# Side-chain requirements of a minibinder for a cyanobacterial primase/polymerase domain

A binder to this site had to cover a helical patch of aliphatic and aromatic side chains while accommodating the charged and polar residues around it. The target was a DNA primase/polymerase bifunctional N-terminal domain-containing protein from unclassified Leptolyngbyaceae, possibly represented here by a single domain. All structures and binding outcomes below were computed, and none was measured.

Target sequence: MICLPSPPRHYVEETDEFLSLFPQRFDFIYADHPQPDCKPNWRTESRYPLSDRQIQQGNSLYGVRFGSTTRYCLLDIDIASHYHPRQDPFAIARIMAALERIGLVSAIACTSSYSGGLHLYLPFANEQRSWQVAIVLSSLLESAGFRLKAGQLEVFPTVALTLPIAFHVCTRLIVYRYRLARIY

Starting minibinder, 71 residues: QDKEDAFVLALADLLFGSDNPDDPSEESEEFFRDFVKRNFGSTEEYRRFIDRLSRRFGFSDEQLAFFEKFA

Predicted starting complex, target first:
């Protein structure tokens, strides 16, 4: 069982907030749901944009890319990470405490149905330059003592914007409500 | 260490305090410029600090020019 809070109390409202994070819908990636212990076979769709309906139905795994600006950042916590709630039930709270120092107090948490990894989506009030976000978040979290490393804790966007962000399936496990306040 | 932490907070104030990511307000830029003057003893010290960040992140010329505005 996930040690985080129960599924969201306001599913419809939080779904709209989640979908509004992704204005860049072209050149999305997708994959069939893989067999157990298999990796997804990712492909790029460039002919039409990813729809809200596709994300909500989840008939495939989907992913989107960061542009030069963004209204959100993403923390990716692998299932085997020392920061995953299964390993450390207080890690998310410590991460959120560090992010509160720069006014990031809202998070939408999603789990991957195929891997069990955790994505924390943190929205901004306004569009921000992606490379500047990358510098601030990486430096802030490292200064707070977090190890930013593949398989432990990854922060997106990156300065170079070289990798797409896959959200494999949003299970709508929203966990940001405890100890959070919105800053404008 | 402490200087990097203070820099990150000041940079966050510059970035997240703006409605337009490409054009921070004059007040925000002046506040950040004052921060640099208070926390770096010289333009050369600031540039060395930015160079360390650039080695870590791989800044483009445009990104370096952004920080040079505050030297």

Each variant was built on, and compared with, the best design so far, called the template. Edited positions are always the binder's.

## 1. Leu9 to Phe and Phe67 to Leu

With Leu9 changed to Phe and Phe67 to Leu, predicted affinity decreased sharply. Leu9, in helix 1, had lain against target Arg101, and Phe67, in helix 4, against target Trp131 and Ile135. No reliable complex emerged, so added bulk at one position could not be distinguished from a lost ring at the other.

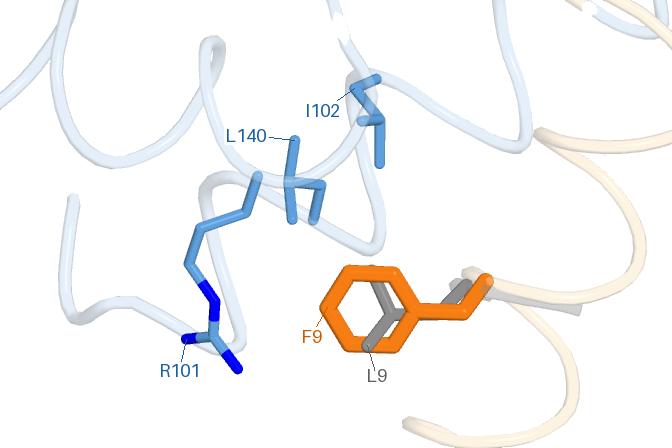
Leu9 to Phe near target Arg101, Ile102 and Leu140, with the old side chain gray, the new one orange and target residues blue. Each close-up shows one of several predicted models, with close polar atoms joined by dashes; the discussion ignores those that don't recur across predictions.

## 2. Phe57 to Arg and Phe66 to His

Phe57 to Arg with Phe66 to His caused a large decrease in predicted affinity. Phe57, in helix 3, had covered target Ile135, Ser138 and Val159, while Phe66, in helix 4, met target Trp131. Both replacements were more polar and probably less suited to these surfaces, but the binding mode was too uncertain to inspect.

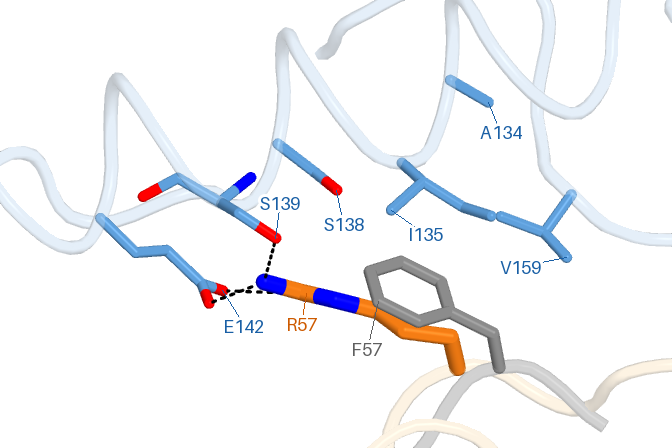
Phe57 to Arg near target Ile135, Ser138, Glu142 and Val159.

## 3. Val8 to Asn and Phe59 to Gln

Combining Val8 to Asn with Phe59 to Gln decreased predicted affinity greatly. Val8, in helix 1, had contacted target Val136, Ser139 and Leu140, and the loop residue Phe59 had touched target Ile135. The variant could not be placed reliably, perhaps because amides are costly to bury against hydrocarbon.

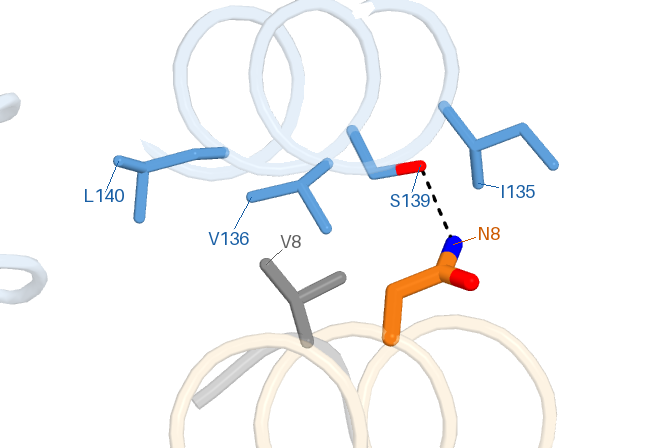
Val8 to Asn near target Val136, Ser139 and Leu140.

## 4. Val8 to Glu and Ala12 to Arg

After Val8 to Glu and Ala12 to Arg, predicted affinity again decreased steeply. Ala12, a helical turn beyond Val8, had faced target Ile102. The edits brought long, charged side chains to a largely nonpolar patch, plausibly explaining the absence of a credible complex.

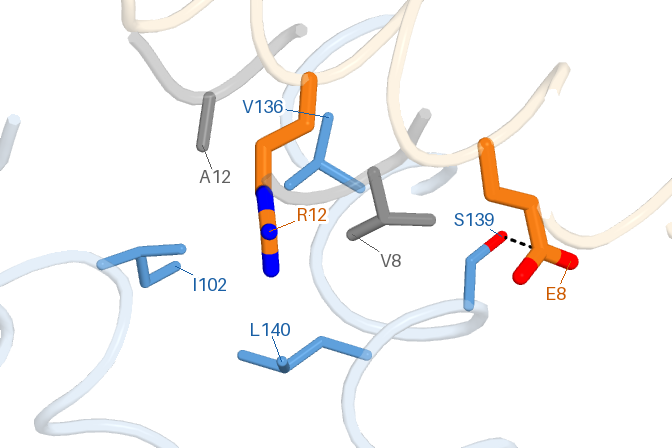
Val8 to Glu and Ala12 to Arg near target Ile102, Val136 and Leu140.

## 5. Val8 to Tyr and Gln63 to Asp

Val8 to Tyr and Gln63 to Asp together brought a large decrease in predicted affinity, leaving the binding mode unresolved. Tyrosine may have crowded target Val136 and Leu140. Alternatively, a short carboxylate may have replaced Gln63 poorly where helix 4 met target Trp131.

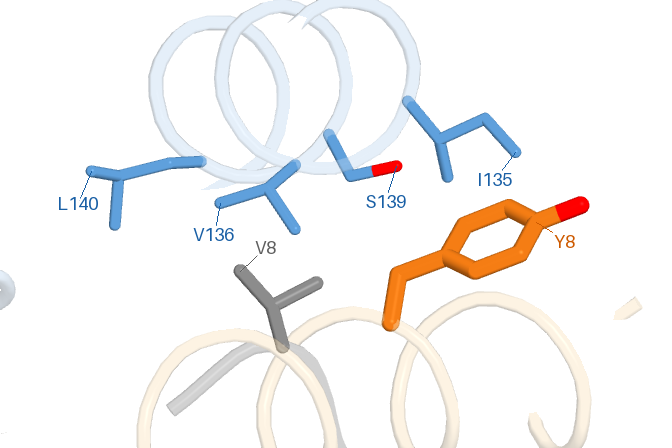
Val8 to Tyr near target Val136, Ser139 and Leu140.

## 6. Asp5 to Glu and Leu15 to Asn

When Asp5 became Glu and Leu15 became Asn, both in helix 1, predicted affinity increased. Glu5 gave up the hydrogen bond to target Ser143 but kept the salt bridge to target Arg101, and its longer chain also rested against that arginine. Leu15 had leaned on target Gln132, whereas Asn15 only grazed Gln128, Arg129 and Gln132.

Elsewhere, binder Glu4 gained a hydrogen bond to target Ser139, the backbone of binder Pro21 gained one to target Arg129, and binder Phe66 reached target Gln132. Neither edit could be credited alone, and both entered the template.

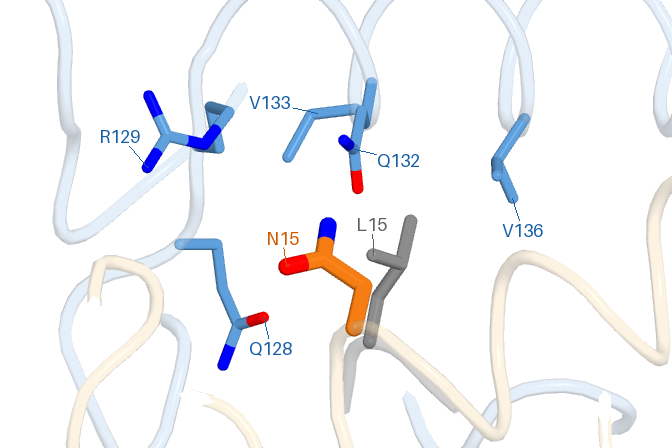
Leu15 to Asn near target Gln128, Arg129 and Gln132.

## 7. Ala12 to Ile and Asp13 to Glu

Ala12 to Ile, paired with Asp13 to Glu, decreased predicted affinity. Ile12 touched target Ile102 and Val136, as alanine had, and neither acid at position 13 engaged the target consistently. Binder Val8 lost target Ser139 and binder Phe66 lost target Gln132, suggesting that the bulkier isoleucine may have shifted the binder.

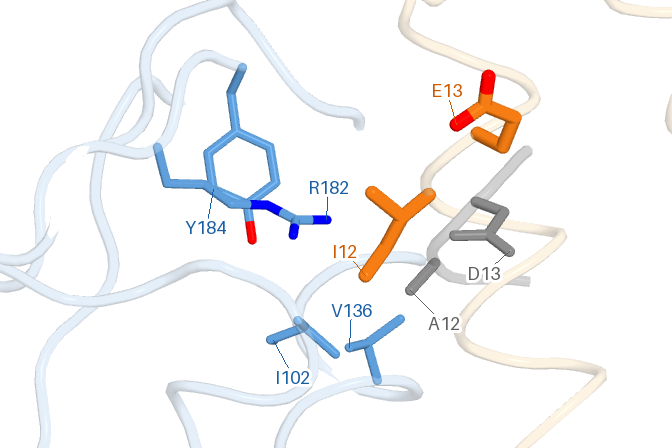
Ala12 to Ile and Asp13 to Glu, shown with target Ile102, Val136, Arg182 and Tyr184.

## 8. Phe57 to Arg

Phe57 to Arg alone decreased predicted affinity sharply. Arginine hydrogen-bonded to target Ser138 and Ser139 and paired with Glu142, but abandoned Ile135 and Val159. Meanwhile, binder Arg56 lost its own salt bridge to target Glu142, and binder Glu4 its bond to target Ser139. The new polar contacts apparently displaced existing ones while sacrificing hydrophobic cover.

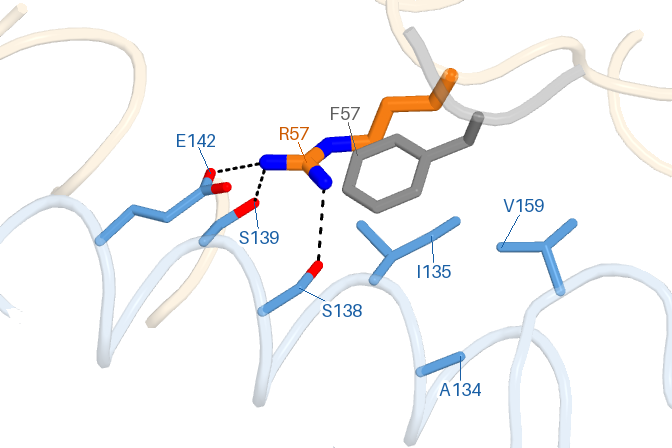
Phe57 to Arg near target Ile135, Ser138, Ser139, Glu142 and Val159.

## 9. Ala12 to Gly

Changing Ala12 to Gly decreased predicted affinity. Glycine lost target Ile102 and only brushed Val136, and the hydrogen bond from binder Glu4 to target Ser139 disappeared. Alanine's methyl group probably filled a small hydrophobic space, and glycine also tends to destabilize helices.

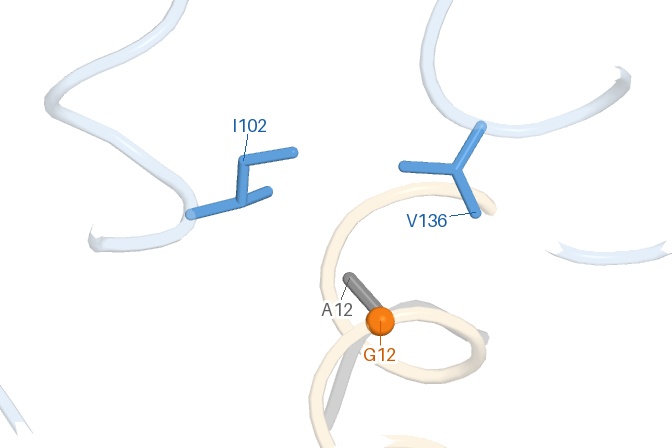
Ala12 to Gly near target Ile102 and Val136.

## 10. Phe57 to Val and Phe59 to Gln

With Phe57 to Val and Phe59 to Gln, predicted affinity decreased. Val57 retained only target Ser138, and Gln59 skimmed target Val159 and Ala160, so both positions released Ile135. Binder Phe66 also lost target Gln132. New contacts from binder Glu62 to target Arg129 and Trp131, and from binder Phe16 to target Val133, seemingly did not compensate.

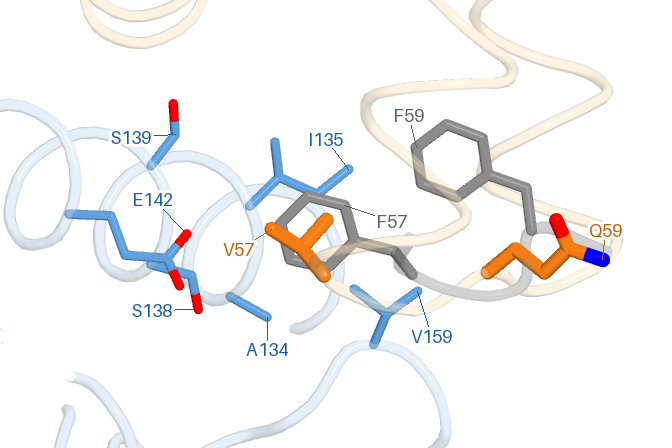
Phe57 to Val and Phe59 to Gln near target Ile135, Ser138 and Val159.

## 11. Val8 to Ala

Val8 to Ala increased predicted affinity. Alanine touched target Val136, Ser139 and Leu140 only lightly, but other contacts formed: binder Glu5 with target Ser143, binder Pro24 with target Arg129, and binder Phe59 with target Val159. A smaller, helix-favoring residue may have let the binder settle more closely. Ala8 was carried into the template.

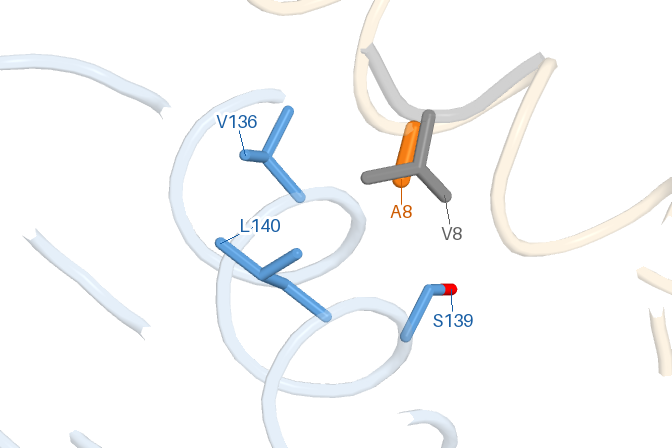
Val8 to Ala near target Val136, Ser139 and Leu140.

## 12. Phe57 to Asn

A change of Phe57 to Asn led to a decrease in predicted affinity. Asparagine kept target Val159 but lost Ile135 and Ser138, and binder Pro24 left target Arg129. The short amide presumably could not span the surface covered by the ring.

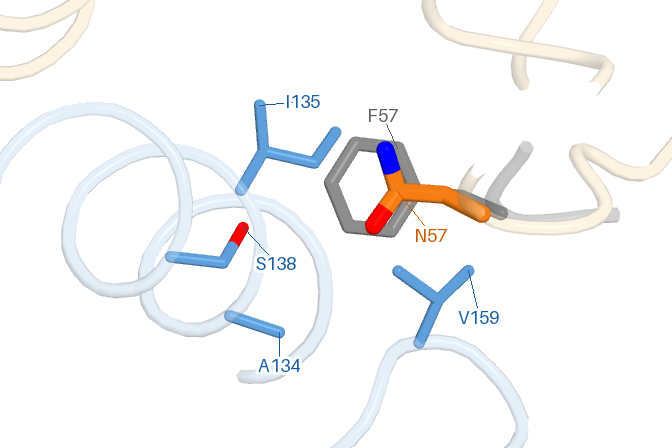
Phe57 to Asn near target Ile135, Ser138 and Val159.

## 13. Glu4 to Met and Phe57 to Ala

Glu4 to Met together with Phe57 to Ala decreased predicted affinity. Met4, in helix 1, added target Ser143 to the existing contact with Ser139, while Ala57 retained only target Val159. Binder Glu5 lost target Ser143, and target Arg129 exchanged binder Pro21 and Pro24 for a salt bridge with binder Asp22. Given variants 8 and 12, removal of the ring was the likelier cause.

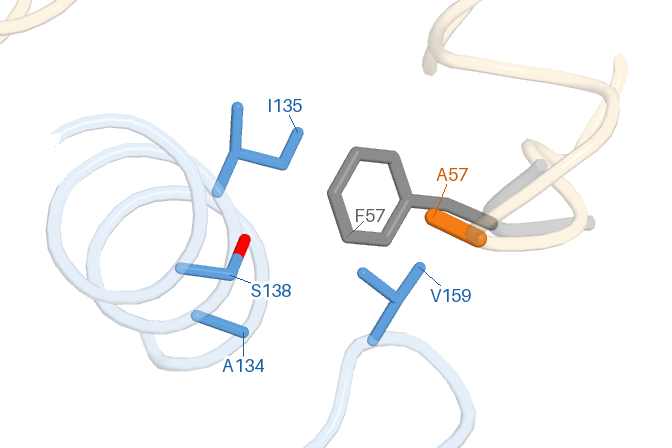
Phe57 to Ala near target Ile135, Ser138 and Val159.

## 14. Leu9 to Asp and Gln63 to Glu

For Leu9 to Asp with Gln63 to Glu, the decrease in predicted affinity was large, and no dependable complex was obtained. Although an acid near target Arg101 might seem attractive, leucine had probably been covering that residue's aliphatic stem. The new charge near target Trp131 could equally have been responsible.

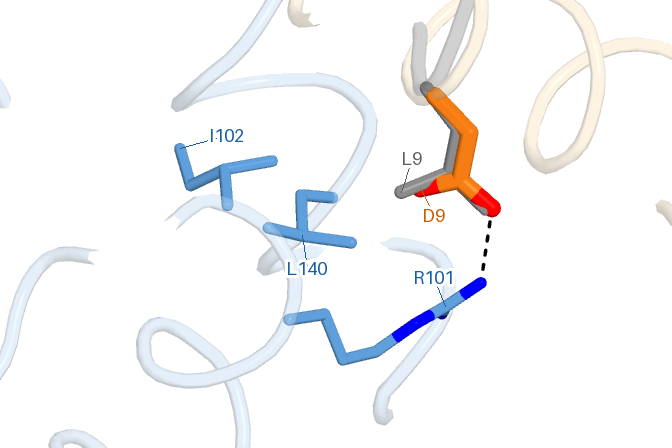
Leu9 to Asp near target Arg101, Ile102 and Leu140.

## 15. Asn15 to Ile and Asp19 to Lys

Asn15 to Ile and Asp19 to Lys jointly increased predicted affinity. Asn15 had rested on target Gln128, whereas Ile15 made a backbone hydrogen bond to it and lay against target Gln132 and Val133. In the adjoining loop, Lys19 settled against target Asn126, which aspartate had only grazed.

Binder Asp22 gained a salt bridge to target Arg129, while binder Phe16 lost target Ile102, and the backbone hydrogen bonds of binder Phe16 and Pro21 disappeared. Fuller side-chain contact may have outweighed these losses. Both edits were kept, with their separate contributions unknown.

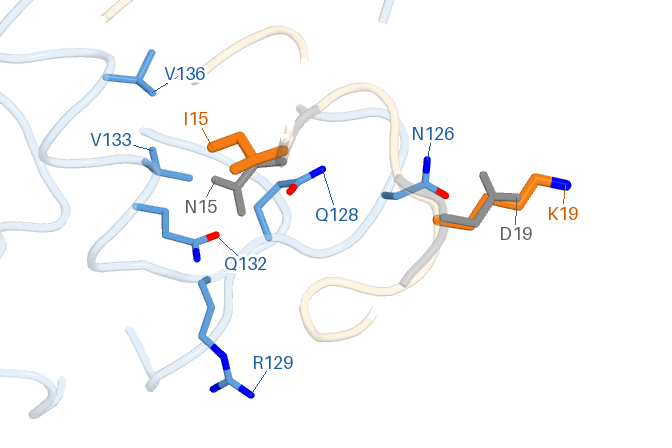
Asn15 to Ile and Asp19 to Lys near target Asn126, Gln128, Gln132 and Val133.

## The final design

Variant 15 was the best overall, with a confidently modelled interface and a large increase in predicted affinity over the start. Its net edits were Asp5 to Glu, Val8 to Ala, Leu15 to Ile and Asp19 to Lys.

Final sequence: QDKEEAFALALADLIFGSKNPDDPSEESEEFFRDFVKRNFGSTEEYRRFIDRLSRRFGFSDEQLAFFEKFA

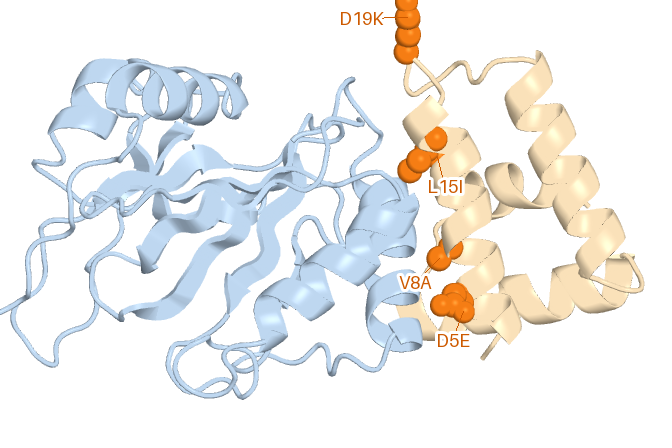
The final complex, with the target pale blue, the binder pale orange and side chains differing from the start as orange spheres.

## What this target wants from a binder

The predictions favored small, nonpolar side chains where helix 1 crossed target Ile102, Val136 and Leu140, namely alanine at binder positions 8 and 12. Glycine at 12 appeared too small, and every variant with a bulky or polar replacement at either position lost ground.

They also favored Phe57 over target Ile135, Ser138 and Val159, since no replacement matched it, even one that formed hydrogen bonds and a salt bridge. Binder Leu9, Phe59, Gln63, Phe66 and Phe67 appeared worth retaining, although they were altered only in paired edits.

Around this core, the favored design placed Ile15 by target Gln132 and Val133, and Lys19 by target Asn126. Its salt bridges joined binder Glu5, Asp22 and Arg56 to target Arg101, Arg129 and Glu142, respectively. Overall, the predictions favored keeping charge at the rim and avoiding any trade of central hydrophobic cover for polar contacts.